Client: The target is a DUF5615 domain-containing protein from Thermus: MKILVDMNLSPRWPKVLREAGHEAIWWKEVGAINAPDQALFAWAKEHGYIVLTADLDFPHLLALTGENGPSVLLLRLAYPEPPEATPWVLAALTTHKETLEKGAIAVIGPEKTRLRLLPLR

The starting nanobody is: QVQLVESGGGLVQPGGSLRLSCVASGFSELGLKPQAMGWFRQAPGKEREGLSLILMDKRGATSYSDSVKGRFTISRDNAKNTVYLQMNSLKPEDTAVYYCVAIATRGLESYNYWGQGTQVTVSS

Backbone model:
């Protein structure tokens, strides 16, 4: 799958995801470091990327706009970094591949992952 | 009820090997489809660390944390709903409680299930 990693997460994420067979990029590689969240979001939707983040602003944008993408993997973990979070992220990408390709928010918690289909409105 | 039962822990000298097993049951009774199984560990005073995951699909893709890559090997027997962790070249810093984890799905939710843990102690 194609993953756009939010700059607020560990820079190790793109490497970990690429080693698992995904196309993963760091936002810094394609956009301005200080770009607003809306620009990251629009870029991800245009290019068919899933956004990996721990920032609630991205689910909030989807709720406000009522858009059907991009899909978001939202980390709700005490330690949202490799190696602790790696198994949960990889399992979610495989387990929910088709739903994420169609448009969803996957909320990855310590006890479960829950998907909410897009659009939220 | 879902159960994960670990076995194979114990005391081993540095440089030694252990093989952990985890048998899972109870998924079909709850309408759950197992998607992945794996191993975490927690050393005293440290955070729980993800070690390895194996997918239960046709490909059986695996992943490893950097701390164990090359020393530990995860494998599975899907017919028995069992995963194994072969641990080689053990070091004192591998001393921890090792937990089996399973991820299973029903609809748009996936659930994490944990075993009770098995103690591994690496000491001379």

Consultant: Every structure and effect on binding here is a computational prediction, not a measurement.

Client: Numbering each chain sequentially, is the binder edit Thr105→Ser favourable for binding?

Consultant: Yes, it is predicted to be highly favourable, and this design becomes the reference. In CDR3, Thr105 rests against target Thr95, which the smaller serine only grazes, while binder Leu108 gains contact with target Leu115. Losing the methyl group may let the loop settle better.

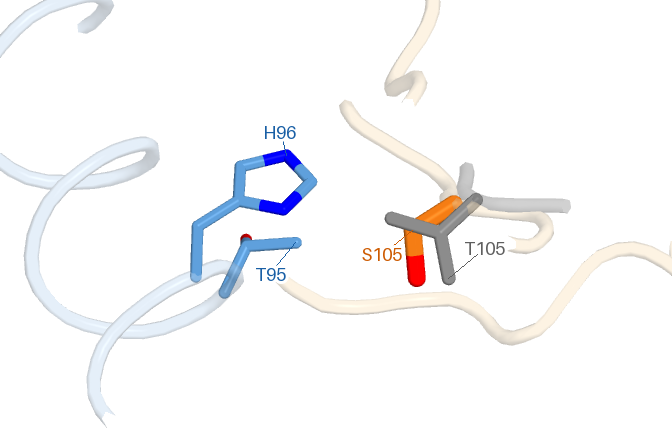
Thr105→Ser beside target Thr95 and His96, with the old side chain gray, the new one orange and target residues blue. These views use one predicted model apiece and draw its polar contacts as dashes; the text counts only contacts that most of the models share.

Client: With Ser105 kept, does Gln35→Asp diminish binding?

Consultant: Yes, predicted binding is diminished. This CDR1 position keeps its contact with target Thr95 and adds a hydrogen bond to it, but binder Asp66 loses its salt bridge to target Lys15. That loss may outweigh the local gain.

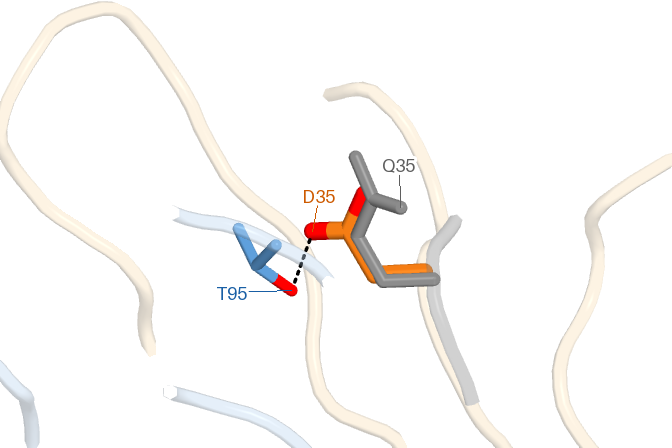
Gln35→Asp beside target Thr95.

Client: Would Asn112→Thr strengthen the binder's grip?

Consultant: No, it greatly weakens the modelled grip. Both side chains at this CDR3 position touch target Trp88 and Glu111, but threonine trades a hydrogen bond to the target's Pro110 backbone for one to Trp88. Framework contacts with target Tyr79 and Pro83 also disappear as others form, suggesting a shifted fit.

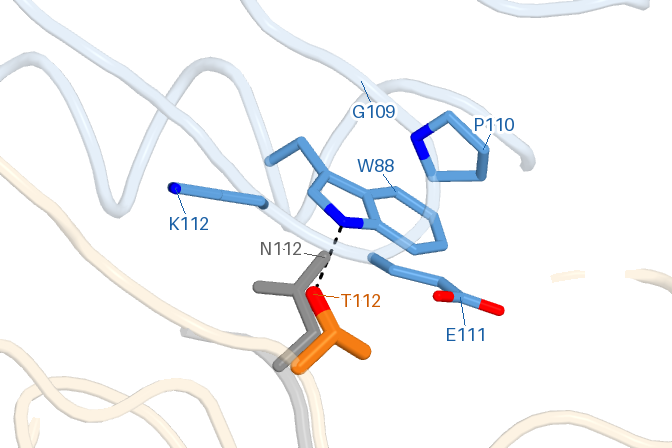
Asn112→Thr with target Trp88, Pro110 and Glu111.

Client: Rate Leu108→Tyr/Glu109→Gln: helps, hurts, or neutral?

Consultant: It hurts badly in the prediction, which finds no reliable bound arrangement. In the reference, CDR3's Leu108 lies against target Leu115 and Leu117, and binder Glu109 forms a salt bridge with target Arg114. Glutamine removes that negative charge, but this design alone cannot separate the edits.

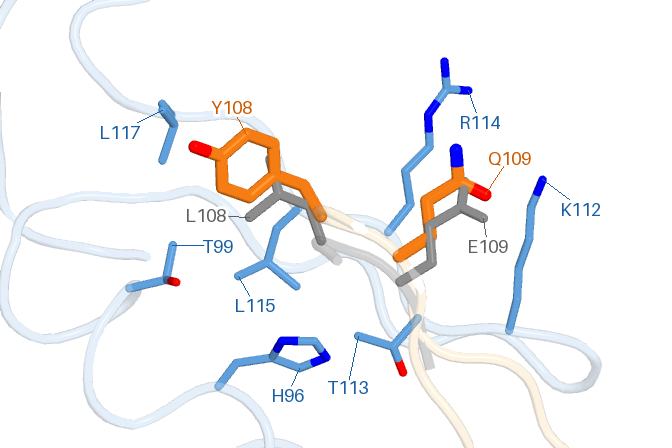
Leu108→Tyr/Glu109→Gln near target Arg114, Leu115 and Leu117.

Client: Is Val101→Met/Glu109→Ser predicted to improve on the reference?

Consultant: No, it is a large predicted step backward. Methionine touches target Trp88 as valine does, while serine gives up the salt bridge to target Arg114. The missing charge, the extra bulk at the base of CDR3, or both could be responsible.

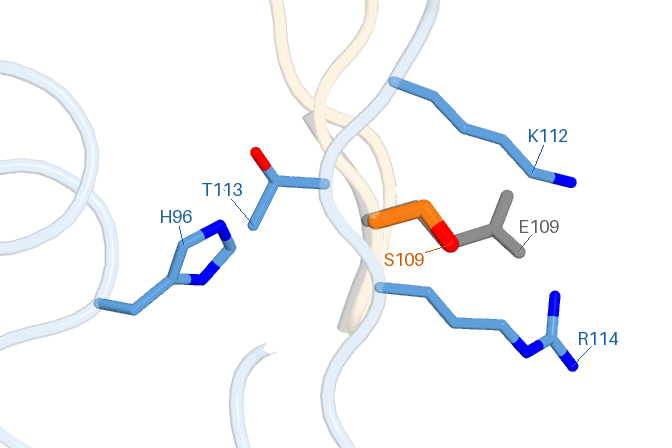
Glu109→Ser near target His96, Thr113 and Arg114.

Client: Does Ser110→Asp/Tyr111→His gain or lose affinity?

Consultant: It loses a great deal of predicted affinity. Aspartate keeps serine's hydrogen bonds to target His96 and the Thr113 backbone, but histidine hardly reaches target Lys112, against which tyrosine rests. Lost aromatic packing or a charge in a tight space may explain it.

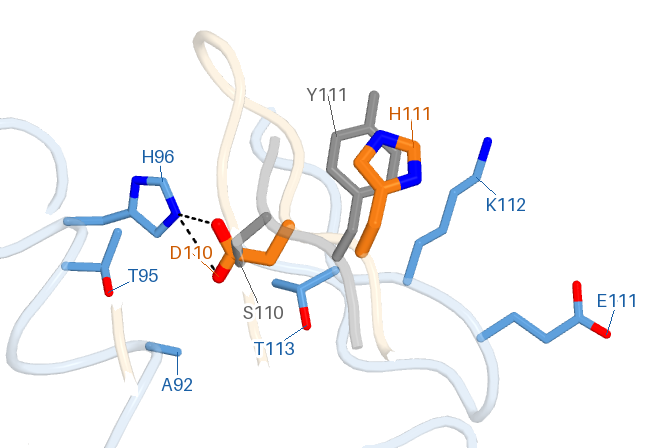
Ser110→Asp/Tyr111→His with target His96, Lys112 and Thr113.

Client: Is Gly107→Asn a favourable edit?

Consultant: It is predicted to be neutral, so the reference keeps glycine. Either residue only brushes target His96, so the added amide apparently has little to engage.

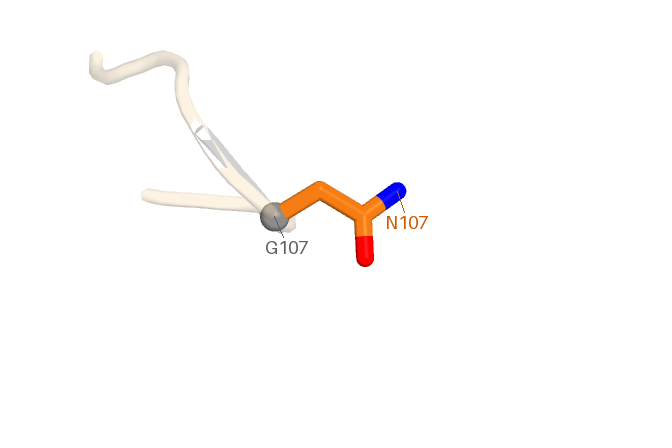
Gly107→Asn, with no target residue near enough to draw.

Client: Is binding diminished with Gln35→Tyr?

Consultant: Yes, sharply, according to the prediction. Glutamine sits against target Thr95, whereas the tyrosine design cannot be placed with confidence. The ring may be too bulky there, though there are no dependable contacts to confirm it.

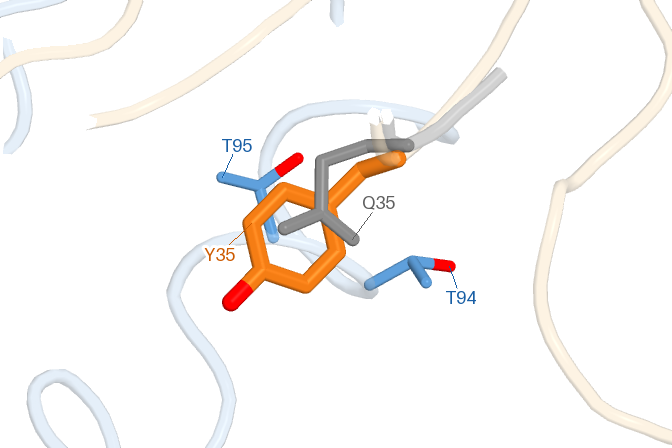
Gln35→Tyr beside target Thr94 and Thr95.

Client: Would Val101→Asp tighten the grip?

Consultant: No, the expected grip is far weaker, and no convincing complex emerges. Valine lies against target Trp88, and burying a carboxylate beside that largely nonpolar ring probably costs too much in lost hydration.

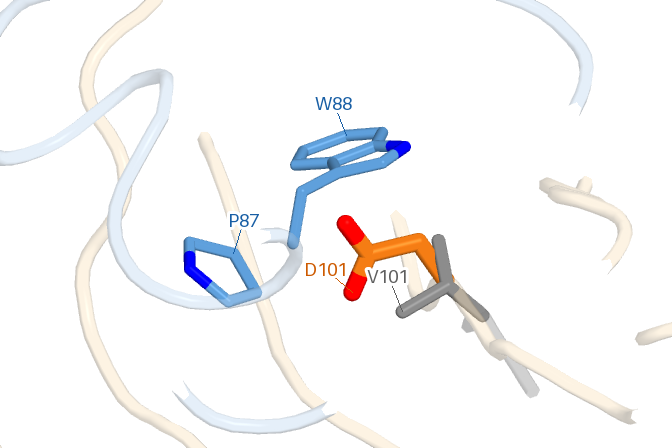
Val101→Asp beside target Pro87 and Trp88.

Client: Does Leu108→Tyr alone help, hurt, or neither?

Consultant: It is computed to be neutral, and leucine stays. Tyrosine preserves the backbone hydrogen bond to target Leu115 and the packing against Leu115 and Leu117. It also reaches target Thr99, while binder Leu53 loses touch with target Pro87. This tolerance implicates Glu109→Gln in the earlier paired loss, at least alongside tyrosine.

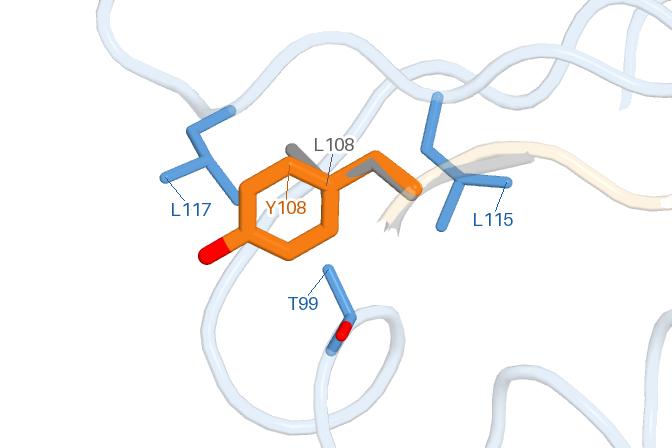
Leu108→Tyr with target Thr99, Leu115 and Leu117.

Client: Is Ile103→Leu expected to improve on the reference?

Consultant: No, it is predicted to fall far behind. In CDR3, isoleucine touches both target Trp88 and Ala91; leucine retains only Ala91. Binder Lys69 also loses its salt bridge to target Glu19. The side chains are equal in size, so where they branch seems to matter.

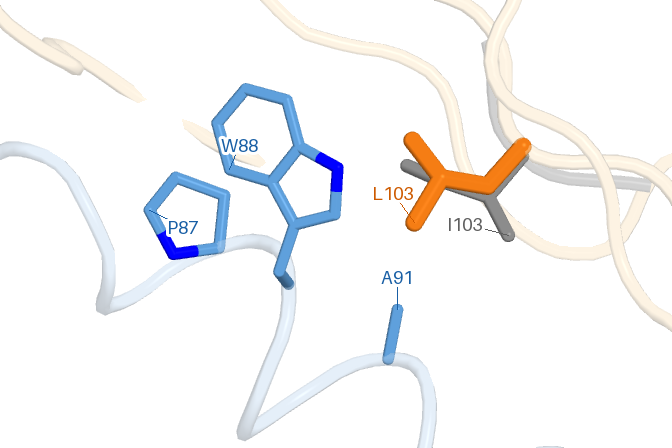
Ile103→Leu with target Pro87, Trp88 and Ala91.

Client: Tell me whether Glu109→Ser/Asn112→Thr gains or loses affinity.

Consultant: Predicted affinity drops steeply. Serine forfeits the salt bridge to target Arg114, and binder Val101 loses contact with target Trp88. Here threonine keeps the hydrogen bond to target Pro110, so losing that bond cannot explain every setback involving Thr112.

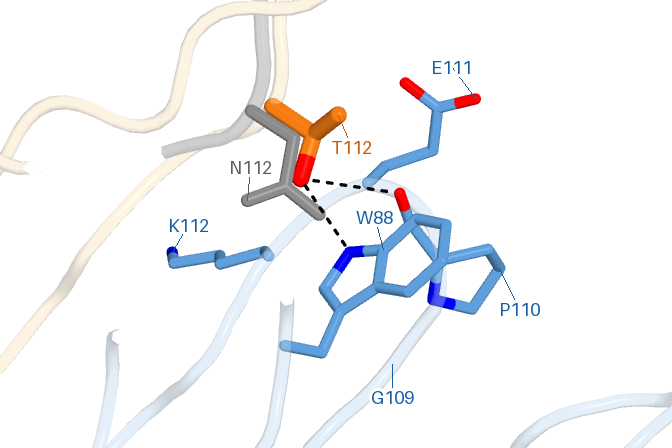
Asn112→Thr near target Trp88, Pro110 and Glu111.

Client: Is Leu108→Phe/Asn112→Phe favourable?

Consultant: No, it is predicted to be very unfavourable, leaving the binder's placement uncertain. Leucine's site on target Leu115 and Leu117 accepts tyrosine, so suspicion leans toward binder position 112, where phenylalanine cannot reproduce asparagine's hydrogen bond to target Pro110. Neither edit is isolated, however.

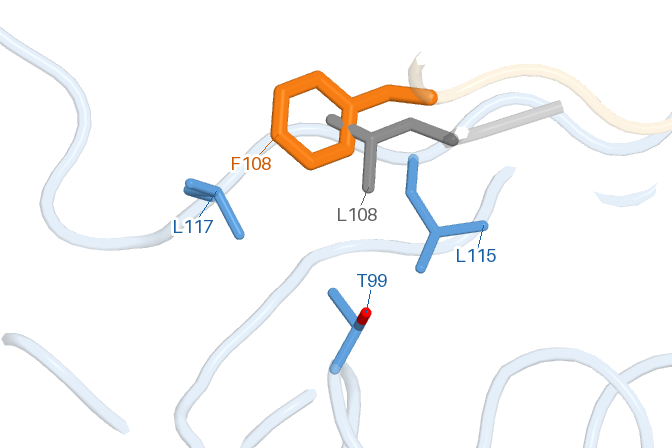
Leu108→Phe near target Thr99, Leu115 and Leu117.

Client: Does Asp57→Asn/Leu108→Trp diminish binding?

Consultant: Yes, modelled binding is greatly diminished, with no trustworthy arrangement to inspect. Asp57 in CDR2 has no consistent target contact, and tryptophan may overfill leucine's place on target Leu115 and Leu117. An indirect effect of Asn57 remains possible.

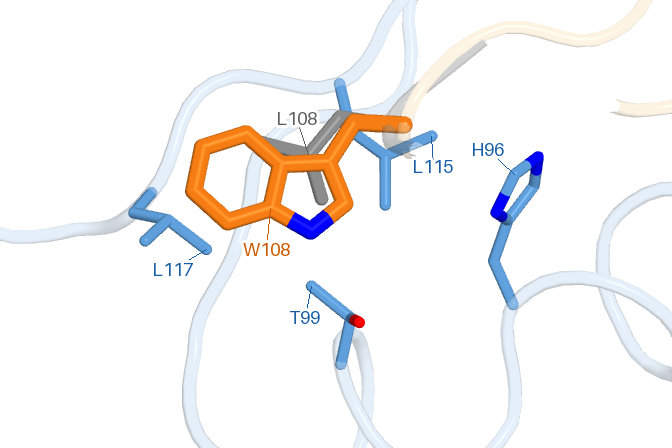
Leu108→Trp near target His96, Thr99, Leu115 and Leu117.

Client: Would Ser110→Gln strengthen the hold on the target?

Consultant: No, the predicted hold is much weaker. Glutamine keeps the backbone pairing with target Thr113 and reaches Ala91, but loses serine's hydrogen bond to target His96. Since the aspartate design keeps that bond and also fares poorly, small size may matter too, although that design carries a second edit.

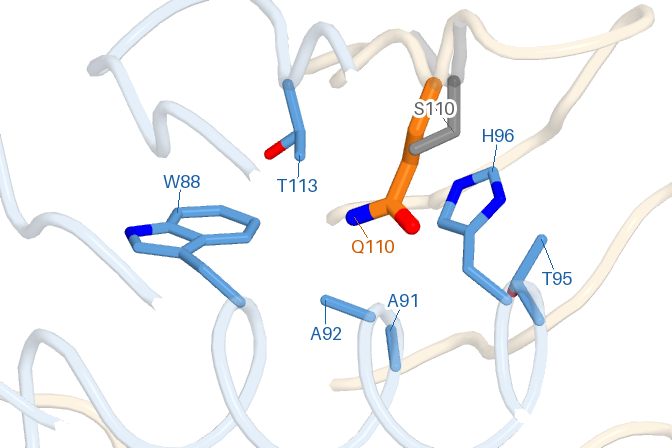
Ser110→Gln with target Ala91, His96 and Thr113.

Client: Rate Gln35→Asp/Leu55→Phe: helps, hurts, or neutral?

Consultant: It helps predicted binding, and both edits enter the reference. Asp35 again adds a hydrogen bond to target Thr95. In CDR2, Leu55 touches only target Thr94, whereas phenylalanine spreads over Leu90, Ala91 and Thr94 on the helix. Because Gln35→Asp alone is unfavourable, the ring's broader nonpolar contact probably drives the gain, though its effect without Asp35 is unknown.

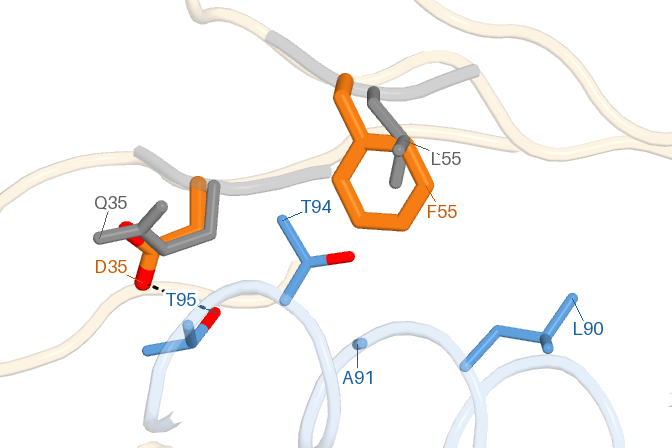
Gln35→Asp/Leu55→Phe with target Leu90, Ala91, Thr94 and Thr95.

Client: Which design is best overall?

Consultant: Gln35→Asp/Leu55→Phe/Thr105→Ser, which has a confidently modelled interface and is predicted to bind far better than the start: QVQLVESGGGLVQPGGSLRLSCVASGFSELGLKPDAMGWFRQAPGKEREGLSLIFMDKRGATSYSDSVKGRFTISRDNAKNTVYLQMNSLKPEDTAVYYCVAIASRGLESYNYWGQGTQVTVSS

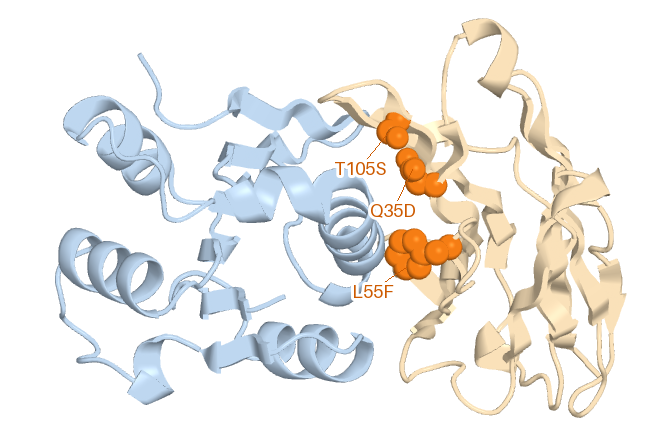
The final complex, with the target pale blue, the binder pale orange and side chains that differ from the start as orange spheres.

Client: What does this target want from a binder?

Consultant: The predictions favour close packing along its helix and backbone pairing along its strand. Binder Phe40, Val101, Ile103, Asn112 and Trp114 surround target Trp88, with branched, nonpolar valine and isoleucine preferred at 101 and 103, and asparagine's amide at 112. Farther along the helix, they favour a small serine at binder 105 and an aromatic ring at 55, seen together with Asp35.

Binder Leu108, Ser110 and Asn112 pair their backbones with target Leu115, Thr113 and Glu111. Position 108 accepts leucine or tyrosine, 109 appears to prefer an acid facing target Arg114, and 110 a small hydroxyl side chain beside target His96.

The predictions argue against aspartate at binder 101, leucine at 103, tyrosine at 35, glutamine at 110 and threonine at 112, and, less directly, against removing the charge at 109. An added hydrogen bond is not by itself enough to improve predicted binding.